Engineer: The target is a PH domain-containing protein from Streptomyces.

Target sequence: MRVEELAADMEAAPVPLVWRASLPGRGAAVGWCAVFVAFVNRPAGGVLTDPQPGSLVFSALTSVVAAWVCCRLGMWRVAADREGVHVRRFRAVRCIPWSAIGHVELRRDGFLGFSGPETEALAGSFLPPWANRLLRRTSHGTHVADTLTVLARHPELRPQARQSVL

Starting minibinder: QRKGLKAEFLREMKKTMRDLAEDAASYPERGSEEDREELIDSLIVMAIMYAALQQLNDEEFEEFLRLLREAEEEQ

Folding the sequences together gives this model.
């Protein structure tokens, strides 16, 4: 959706806008499915067919690491309120004030990139644009980026409540 | 198209992993340590997934794509 079209249809929300990883989140869903399929099929055609001492350990270790890292990435949360954009990571929250944000875009790697005169920051874990293209679907991350860009450029559309009040 | 889809998907993953590694190497010049940790986490996940996906045959890879598409459509 074009930024101007989005801005024309928006109204200031009384509560903060929040985005976070859904239950079928990008990294968690892809990681669990890929590792699980590879691991389950190893007894029938992979690890057991070509059993090397490290291959079973590798599969198990990579599954645990992938699950752990996907859980960490899936705990991301991005909230827009009156003060700015709050980015939640595993154990930290960072507030990027609206004055520091000039443009928000979905990066090639799937992160939201926040750009401004003195600011460069990352948030979220969306599907990369190339993955959306190969899956033949529209990009949720691009819509989020466009929405945040609108809020950065149109102070009157920013949420009126602070996240800590709610 | 199916024969080339796995190769294209893996090629894009590898390219993205290279970009993530280069961005992470630019720390601290590019941003906060927390951002660097996120790049490294994404790189780790992609590297593991790349290795796992390489081992799938064409049928398994198509099933992976079907599951991925369904998960994204539920958003």
């Amino acid at each position: 959706m074009r930024v101007e079209e989005l801005a024309a249809d928006m109204e200031a929300a009384p509560v903060p806008l929040v985005w976070r990883a859904s239950l079928p989140g990008r990294g968690a869903a892809v990681g669990w499915c890929a590792v699980f399929v590879a691991f389950v099929n190893r007894p029938a055609g992979g690890v057991l067919t070509d059993p090397q001492p490290g291959s079973l350990v590798f599969s198990a270790l990579t599954s645990v690491v992938a699950a752990w890292v996907c859980c960490r990435l899936g705990m991301w949360r991005v909230a827009a309120d009156r003060e700015g954009v709050h980015v939640r990571r595993f154990r930290a929250v960072r507030c990027i004030p609206w004055s520091a944000i000039g443009h928000v875009e979905l990066r090639r790697d799937g992160f939201l990139g926040f750009s401004g005169p003195e600011t460069e920051a990352l948030a979220g874990s969306f599907l990369p644009p190339w993955a959306n293209r190969l899956l033949r679907r529209t990009s949720h991350g691009t819509h989020v980026a466009d929405t945040l860009t609108v809020l950065a450029r149109h102070p009157e559309l920013r949420p009126q409540a602070r996240q800590s009040v709610l | 198209q199916r024969k080339g889809l796995k190769a294209e998907f893996l090629r894009e993953m590898k390219k993205t992993m290279r970009d993530l590694a280069e961005d992470a190497a630019s720390y601290p010049e590019r941003g906060s340590e927390e951002d660097r940790e996120e790049l490294i986490d994404s790189l780790i996940v992609m590297a593991i997934m790349y290795a796992a996906l390489q081992q799938l045959n064409d049928e398994e890879f198509e099933e992976f794509l079907r599951l991925l598409r369904e998960a994204e459509e539920e958003q």

Every judgment about binding here, like every structure, comes from computation rather than experiment.

What does T16L+Q75L do?

Analyst: It is predicted to diminish binding sharply. In the starting design, binder Thr16 hydrogen-bonds to target Trp130, and binder Gln75 to target Ser22. Leucine side chains can make neither bond, which may matter, but the variant has no reliable pose to inspect.

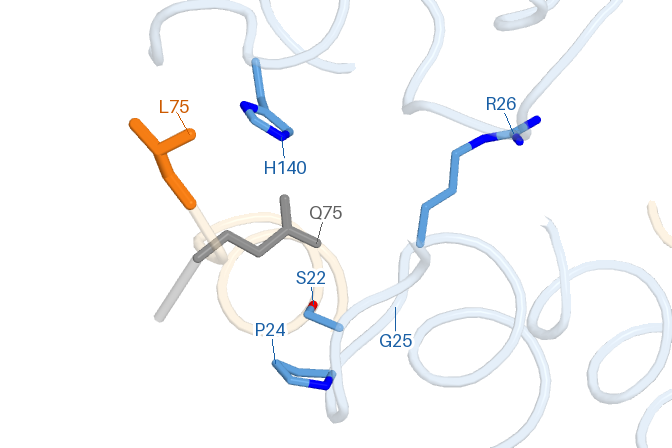
Q75L overlaid on the earlier pose near target Ser22 and Pro24, with the old side chain gray, the new one orange and target residues blue. Throughout, dashed lines are the polar contacts of just the one model drawn; the description keeps to bonds found in a majority of the models.

Engineer: And S42D+L68W?

Analyst: This is expected to be a much weaker binder. In helix 3, the bulky Trp68 trades target Leu135 for Ala28, Trp32 and Leu127, and the pose shifts. In helix 2, Asp42 keeps the serine's contact with target Phe111 but may be repelled by target Asp109. Either substitution could be responsible.

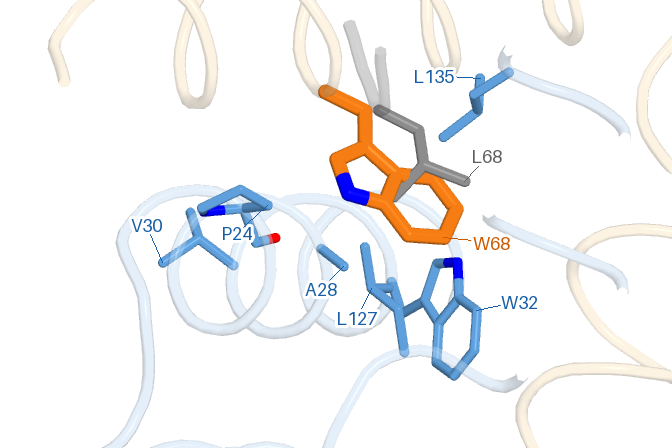
L68W with target Ala28, Trp32, Leu127 and Leu135.

Engineer: What about R69V+E73D?

Analyst: That variant is predicted to bind better and becomes the incumbent. Binder position 69 moves from target Leu135 to Arg137, and Asp73 forms a salt bridge with that arginine, where the glutamate had no stable contact. Removing a positive charge while pairing a negative one plausibly suits this basic patch.

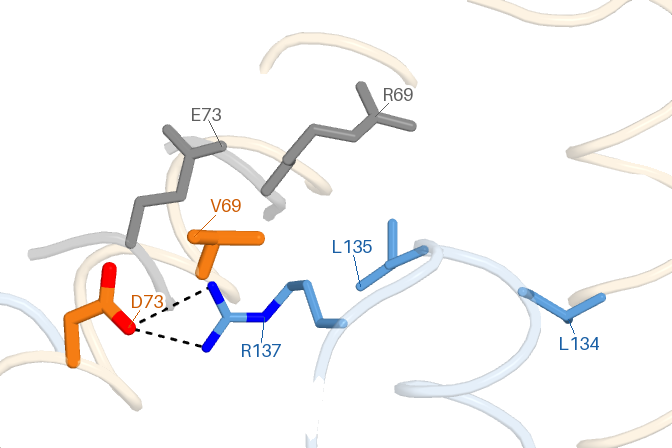
R69V+E73D beside target Leu135 and Arg137.

Engineer: How does E12N+E72R compare?

Analyst: It is predicted to bind worse than the incumbent. Binder Asn12 still rests on target Trp130. Binder Arg72 gains hydrogen bonds to target Ser125 but gives up the glutamate's bond to the Leu127 backbone and its contact with His140. Reversing a charge near that basic patch may be costly, though both substitutions remove an acid.

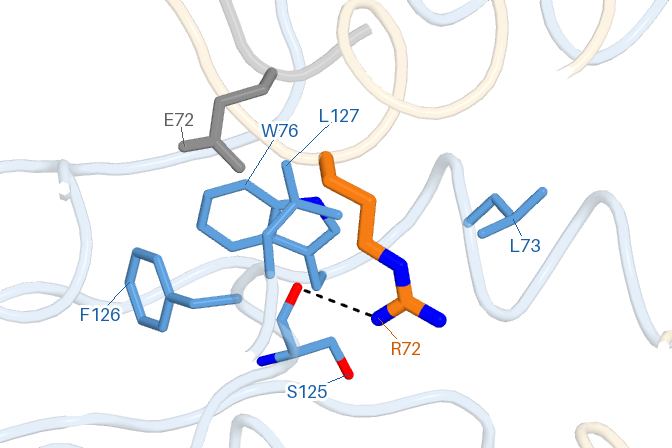
E72R near target Ser125 and Leu127, with the old binder overlaid on the new pose.

Engineer: What happens with D19N+D41E?

Analyst: Predicted binding hardly moves, so the incumbent stays. Binder Asn19 touches target Arg108 without the former salt bridge, and binder Glu41 keeps target Trp68 but loses the bridge to Arg72. Neither bridge seems essential, although new contacts elsewhere may compensate.

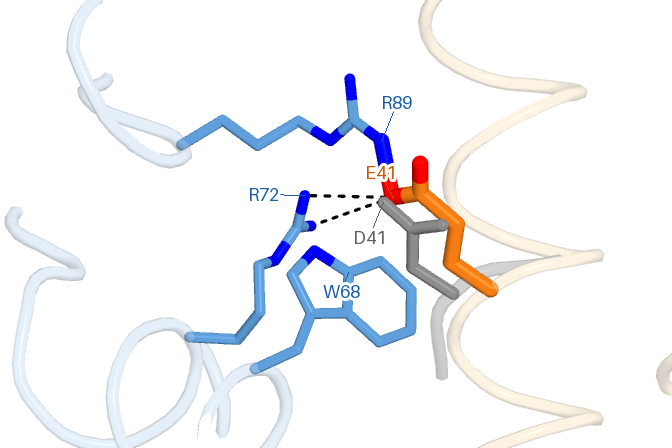
D41E with target Trp68 and Arg72.

Engineer: And T16P+L39I?

Analyst: The pair is predicted to diminish binding greatly. Binder Pro16 touches target Arg108 and Trp130 but loses the hydrogen bond, and proline tends to disrupt helices. Binder Ile39 keeps target Leu122 but loses Phe111. Both Thr16 replacements fare badly, suggesting its hydroxyl matters, though neither comes alone.

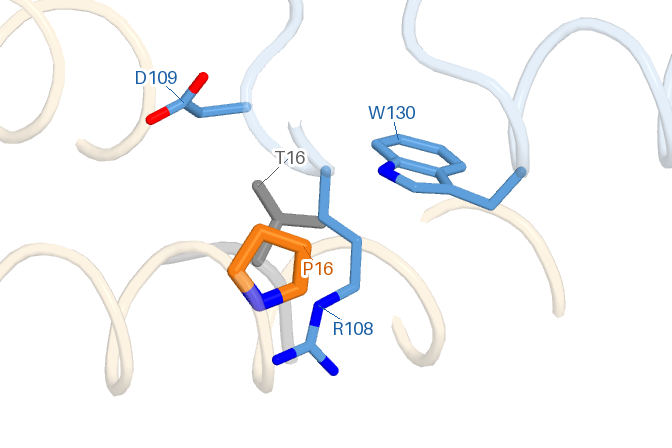
T16P beside target Arg108, Asp109 and Trp130.

Engineer: What does E38D+S42K do?

Analyst: It is predicted to boost binding, and both substitutions join the incumbent. Binder Asp38 keeps the salt bridge to target Arg72 and adds one to Arg89. Where the serine only touched target Phe111, the longer Lys42 also hydrogen-bonds to the Asp109 backbone and Ser125. A positive group plausibly suits this spot better than the earlier aspartate, but the credit cannot be divided between the substitutions.

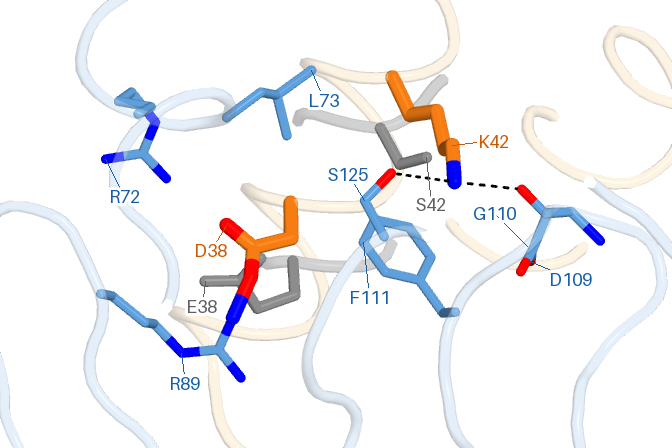
E38D+S42K among target Arg72, Arg89, Asp109, Phe111 and Ser125.

Engineer: How about R2L+E72D?

Analyst: Binding is predicted to stay about level, and the incumbent holds. Binder Leu2 removes a positive charge near target Arg136 but makes no lasting contact. Binder Asp72 loses target Phe126 and His140 yet retains the Leu127 backbone bond, which may be the more useful interaction.

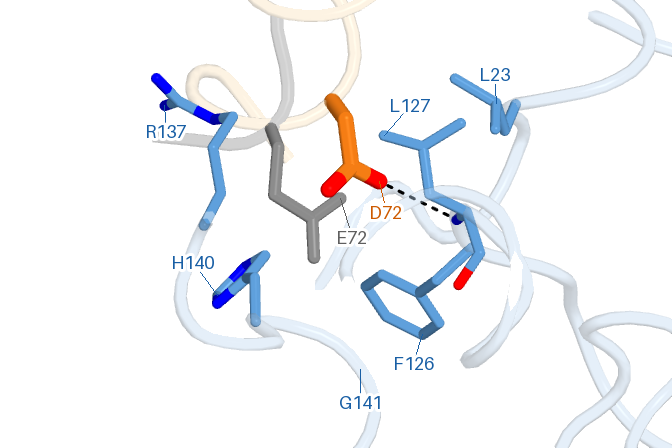
E72D with target Phe126, Leu127 and His140.

Engineer: And R2V+E74I?

Analyst: A weaker binder is expected. Binder Val2, like the leucine, has no settled contact. Binder Ile74 keeps target Pro24 and adds Ser22, while binder Ala71 loses Pro24. These small changes do not clearly explain the decline.

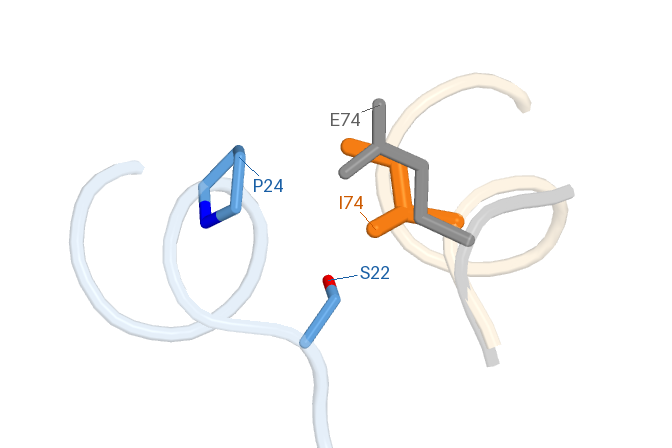
E74I beside target Ser22 and Pro24.

Engineer: What comes of Y27F+E70L?

Analyst: It is predicted to bind about as well as the incumbent, which stays. In the binder's loop, Phe27 loses the tyrosine's contact with target Leu122. Binder Leu70 lies against target Pro24 just as the glutamate does, so extra hydrophobicity brings no evident return.

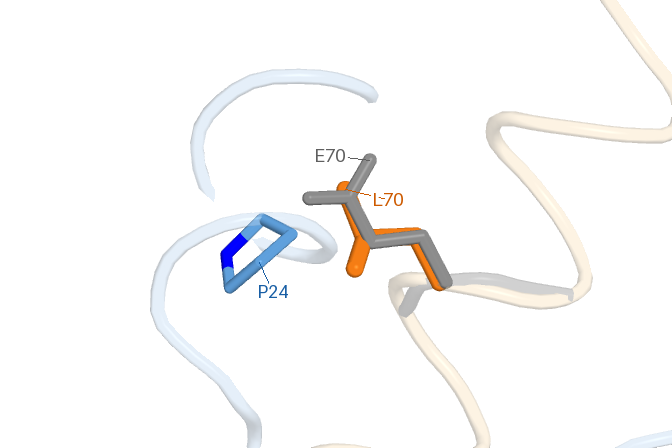
E70L next to target Pro24.

Engineer: How does E12Q+L65S fare?

Analyst: No real change in binding is predicted, so it is set aside. Binder Gln12 turns a salt bridge with target Arg108 into a hydrogen bond and stays on Trp130. The small binder Ser65 only grazes target Leu135, suggesting the leucine's contact there is dispensable.

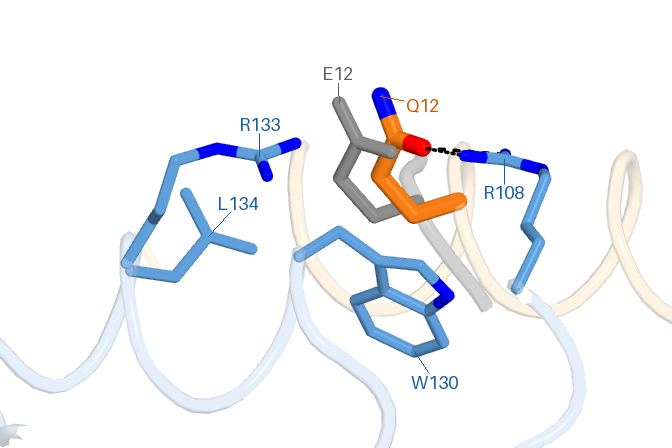
E12Q with target Arg108 and Trp130.

Engineer: And D23S+Q75N?

Analyst: The predicted binding is similar, leaving the incumbent in place. Binder Ser23 swaps a salt bridge to target Arg107 for a hydrogen bond and removes a negative charge near Asp109, effects that may cancel. Binder Asn75 stays on target Trp76, with its backbone partner switching from target Ser125 to Ser22.

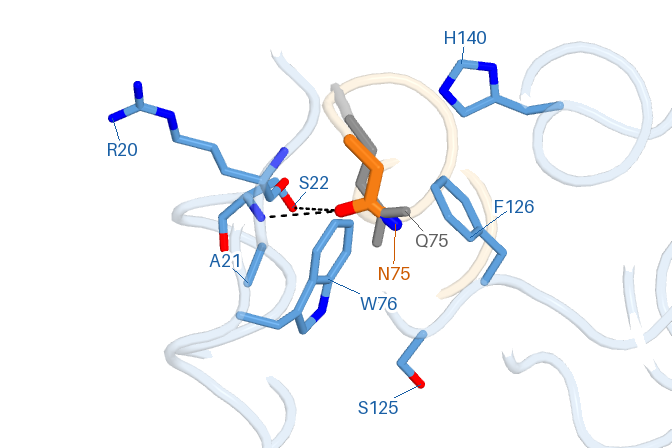
Q75N near target Ser22, Trp76 and Ser125.

Engineer: What about D41P+K42Y?

Analyst: This one is predicted to bind worse. Binder Pro41 sits within helix 2 and abandons target Arg72 and Leu73 for Phe90. Binder Tyr42 touches target Pro24, Trp76, Phe111 and Ser125 but lacks the lysine's hydrogen bonds. The pose shifts, and binder Glu37 and Asp38 lose their bridges to target Arg72. Helix strain or the missing lysine could explain it.

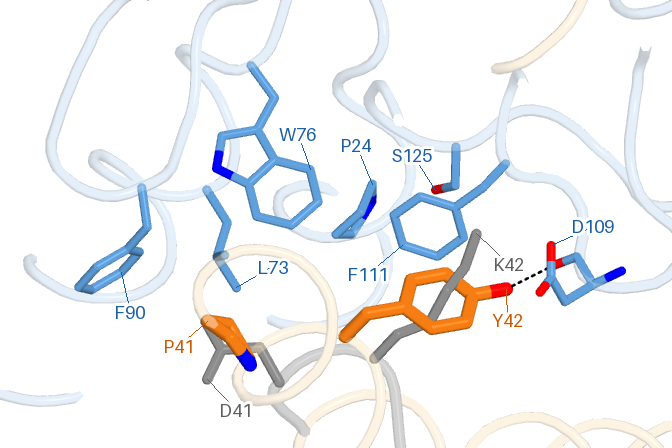
D41P+K42Y with target Trp76, Phe90, Asp109 and Phe111.

Engineer: And E37D+D41N?

Analyst: It is expected to be a comparable binder, and the incumbent remains. Both binder positions lose salt bridges to target Arg72. The shorter Asp37 scarcely reaches it, while Asn41 still lies against it and against target Trp68 and Val69. Binder Asp38 may supply enough charge pairing.

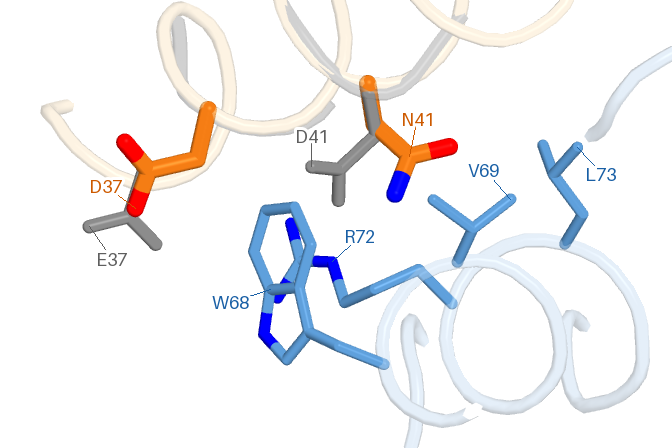
E37D+D41N beside target Trp68, Val69 and Arg72.

Engineer: What does Y27V+D35L do?

Analyst: Predicted binding is essentially unchanged, so it is not kept. Binder Val27 loses target Leu122. Binder Leu35 gives up bridges to target Arg89 and Arg94 and a hydrogen bond to the Leu122 backbone, resting instead on Glu120 and Leu122. A new bridge from binder Glu34 to target Arg94 may offset this.

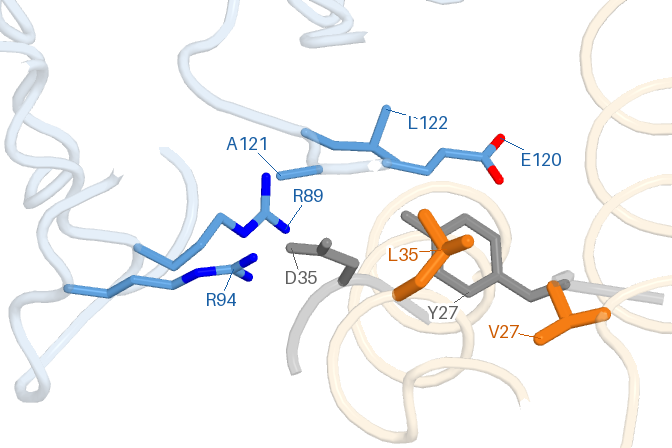
Y27V+D35L near target Arg89, Arg94, Glu120 and Leu122.

Engineer: How about I48L+A52V?

Analyst: The variant is predicted to bind much like the incumbent, which stands. Binder Leu48 leaves target Trp32 and Phe36 for Ala66, while binder Val52 stays on target Trp32. This hydrophobic surface appears to tolerate modest changes in shape.

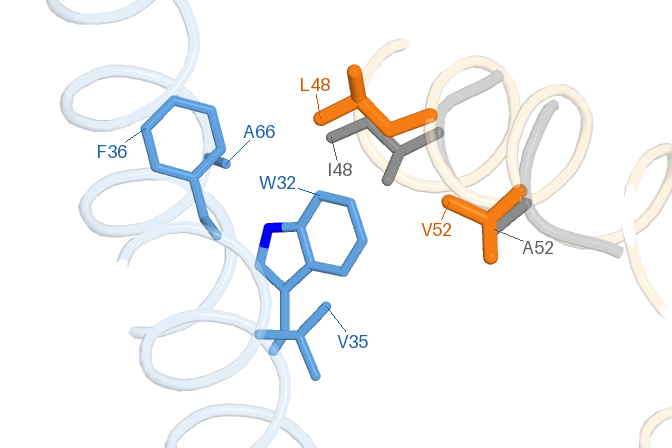
I48L+A52V with target Trp32, Phe36 and Ala66.

Engineer: And E8V+A71I?

Analyst: Again, no appreciable change in binding is predicted. Binder Val8 keeps the contact with target Leu134. Binder Ile71 trades target Pro24 and a backbone hydrogen bond with Ser22 for Gly25, perhaps offset by a new backbone bond from binder Gln75 to target His140. The incumbent is retained.

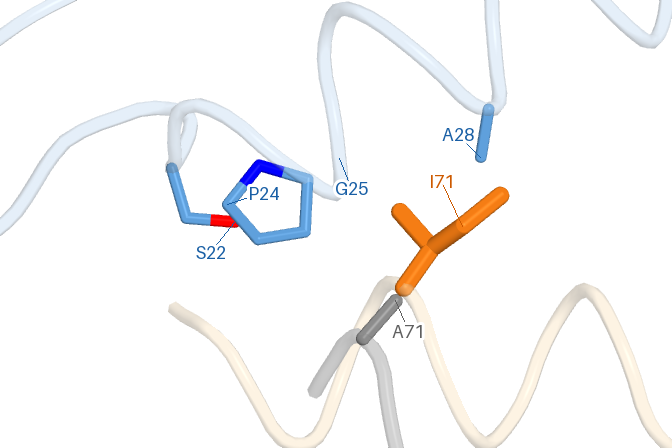
A71I beside target Ser22, Pro24 and Gly25.

Engineer: Which design comes out best overall?

Analyst: The one carrying E38D+S42K+R69V+E73D, which is predicted to bind better than the start, with a confidently modelled interface.

Final sequence: QRKGLKAEFLREMKKTMRDLAEDAASYPERGSEEDREDLIDKLIVMAIMYAALQQLNDEEFEEFLRLLVEAEDEQ

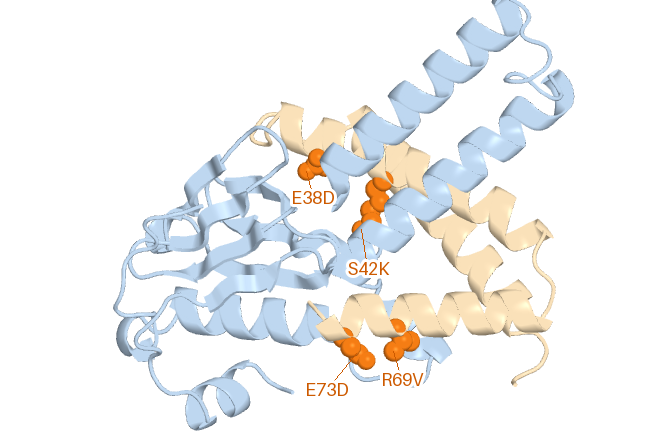
The final complex, with the target pale blue, the binder pale orange and side chains that differ from the start as orange spheres.

Engineer: What does this target want from a binder?

Analyst: The predictions favor charge matching around hydrophobic contacts, although paired substitutions leave individual contributions uncertain. In helix 1, they favor keeping Thr16 bonded to target Trp130, beside the nonpolar binder Phe9 and Met13. In helix 2, they favor Asp38 between target Arg72 and Arg89, Leu39 on target Phe111 and Leu122, and Lys42 reaching target Asp109 and Ser125. In helix 3, they favor the uncharged Val69 and acidic Asp73 at target Arg137, with an acid at binder position 72 bonding to the target's Leu127 backbone.

Several other salt bridges look replaceable, and extra hydrophobic bulk at binder positions 52, 70 and 71 brings no predicted gain. The predictions argue against variants with proline inside the binder's helices, leucine at 16, aspartate or tyrosine at 42, tryptophan at 68, or arginine at 72.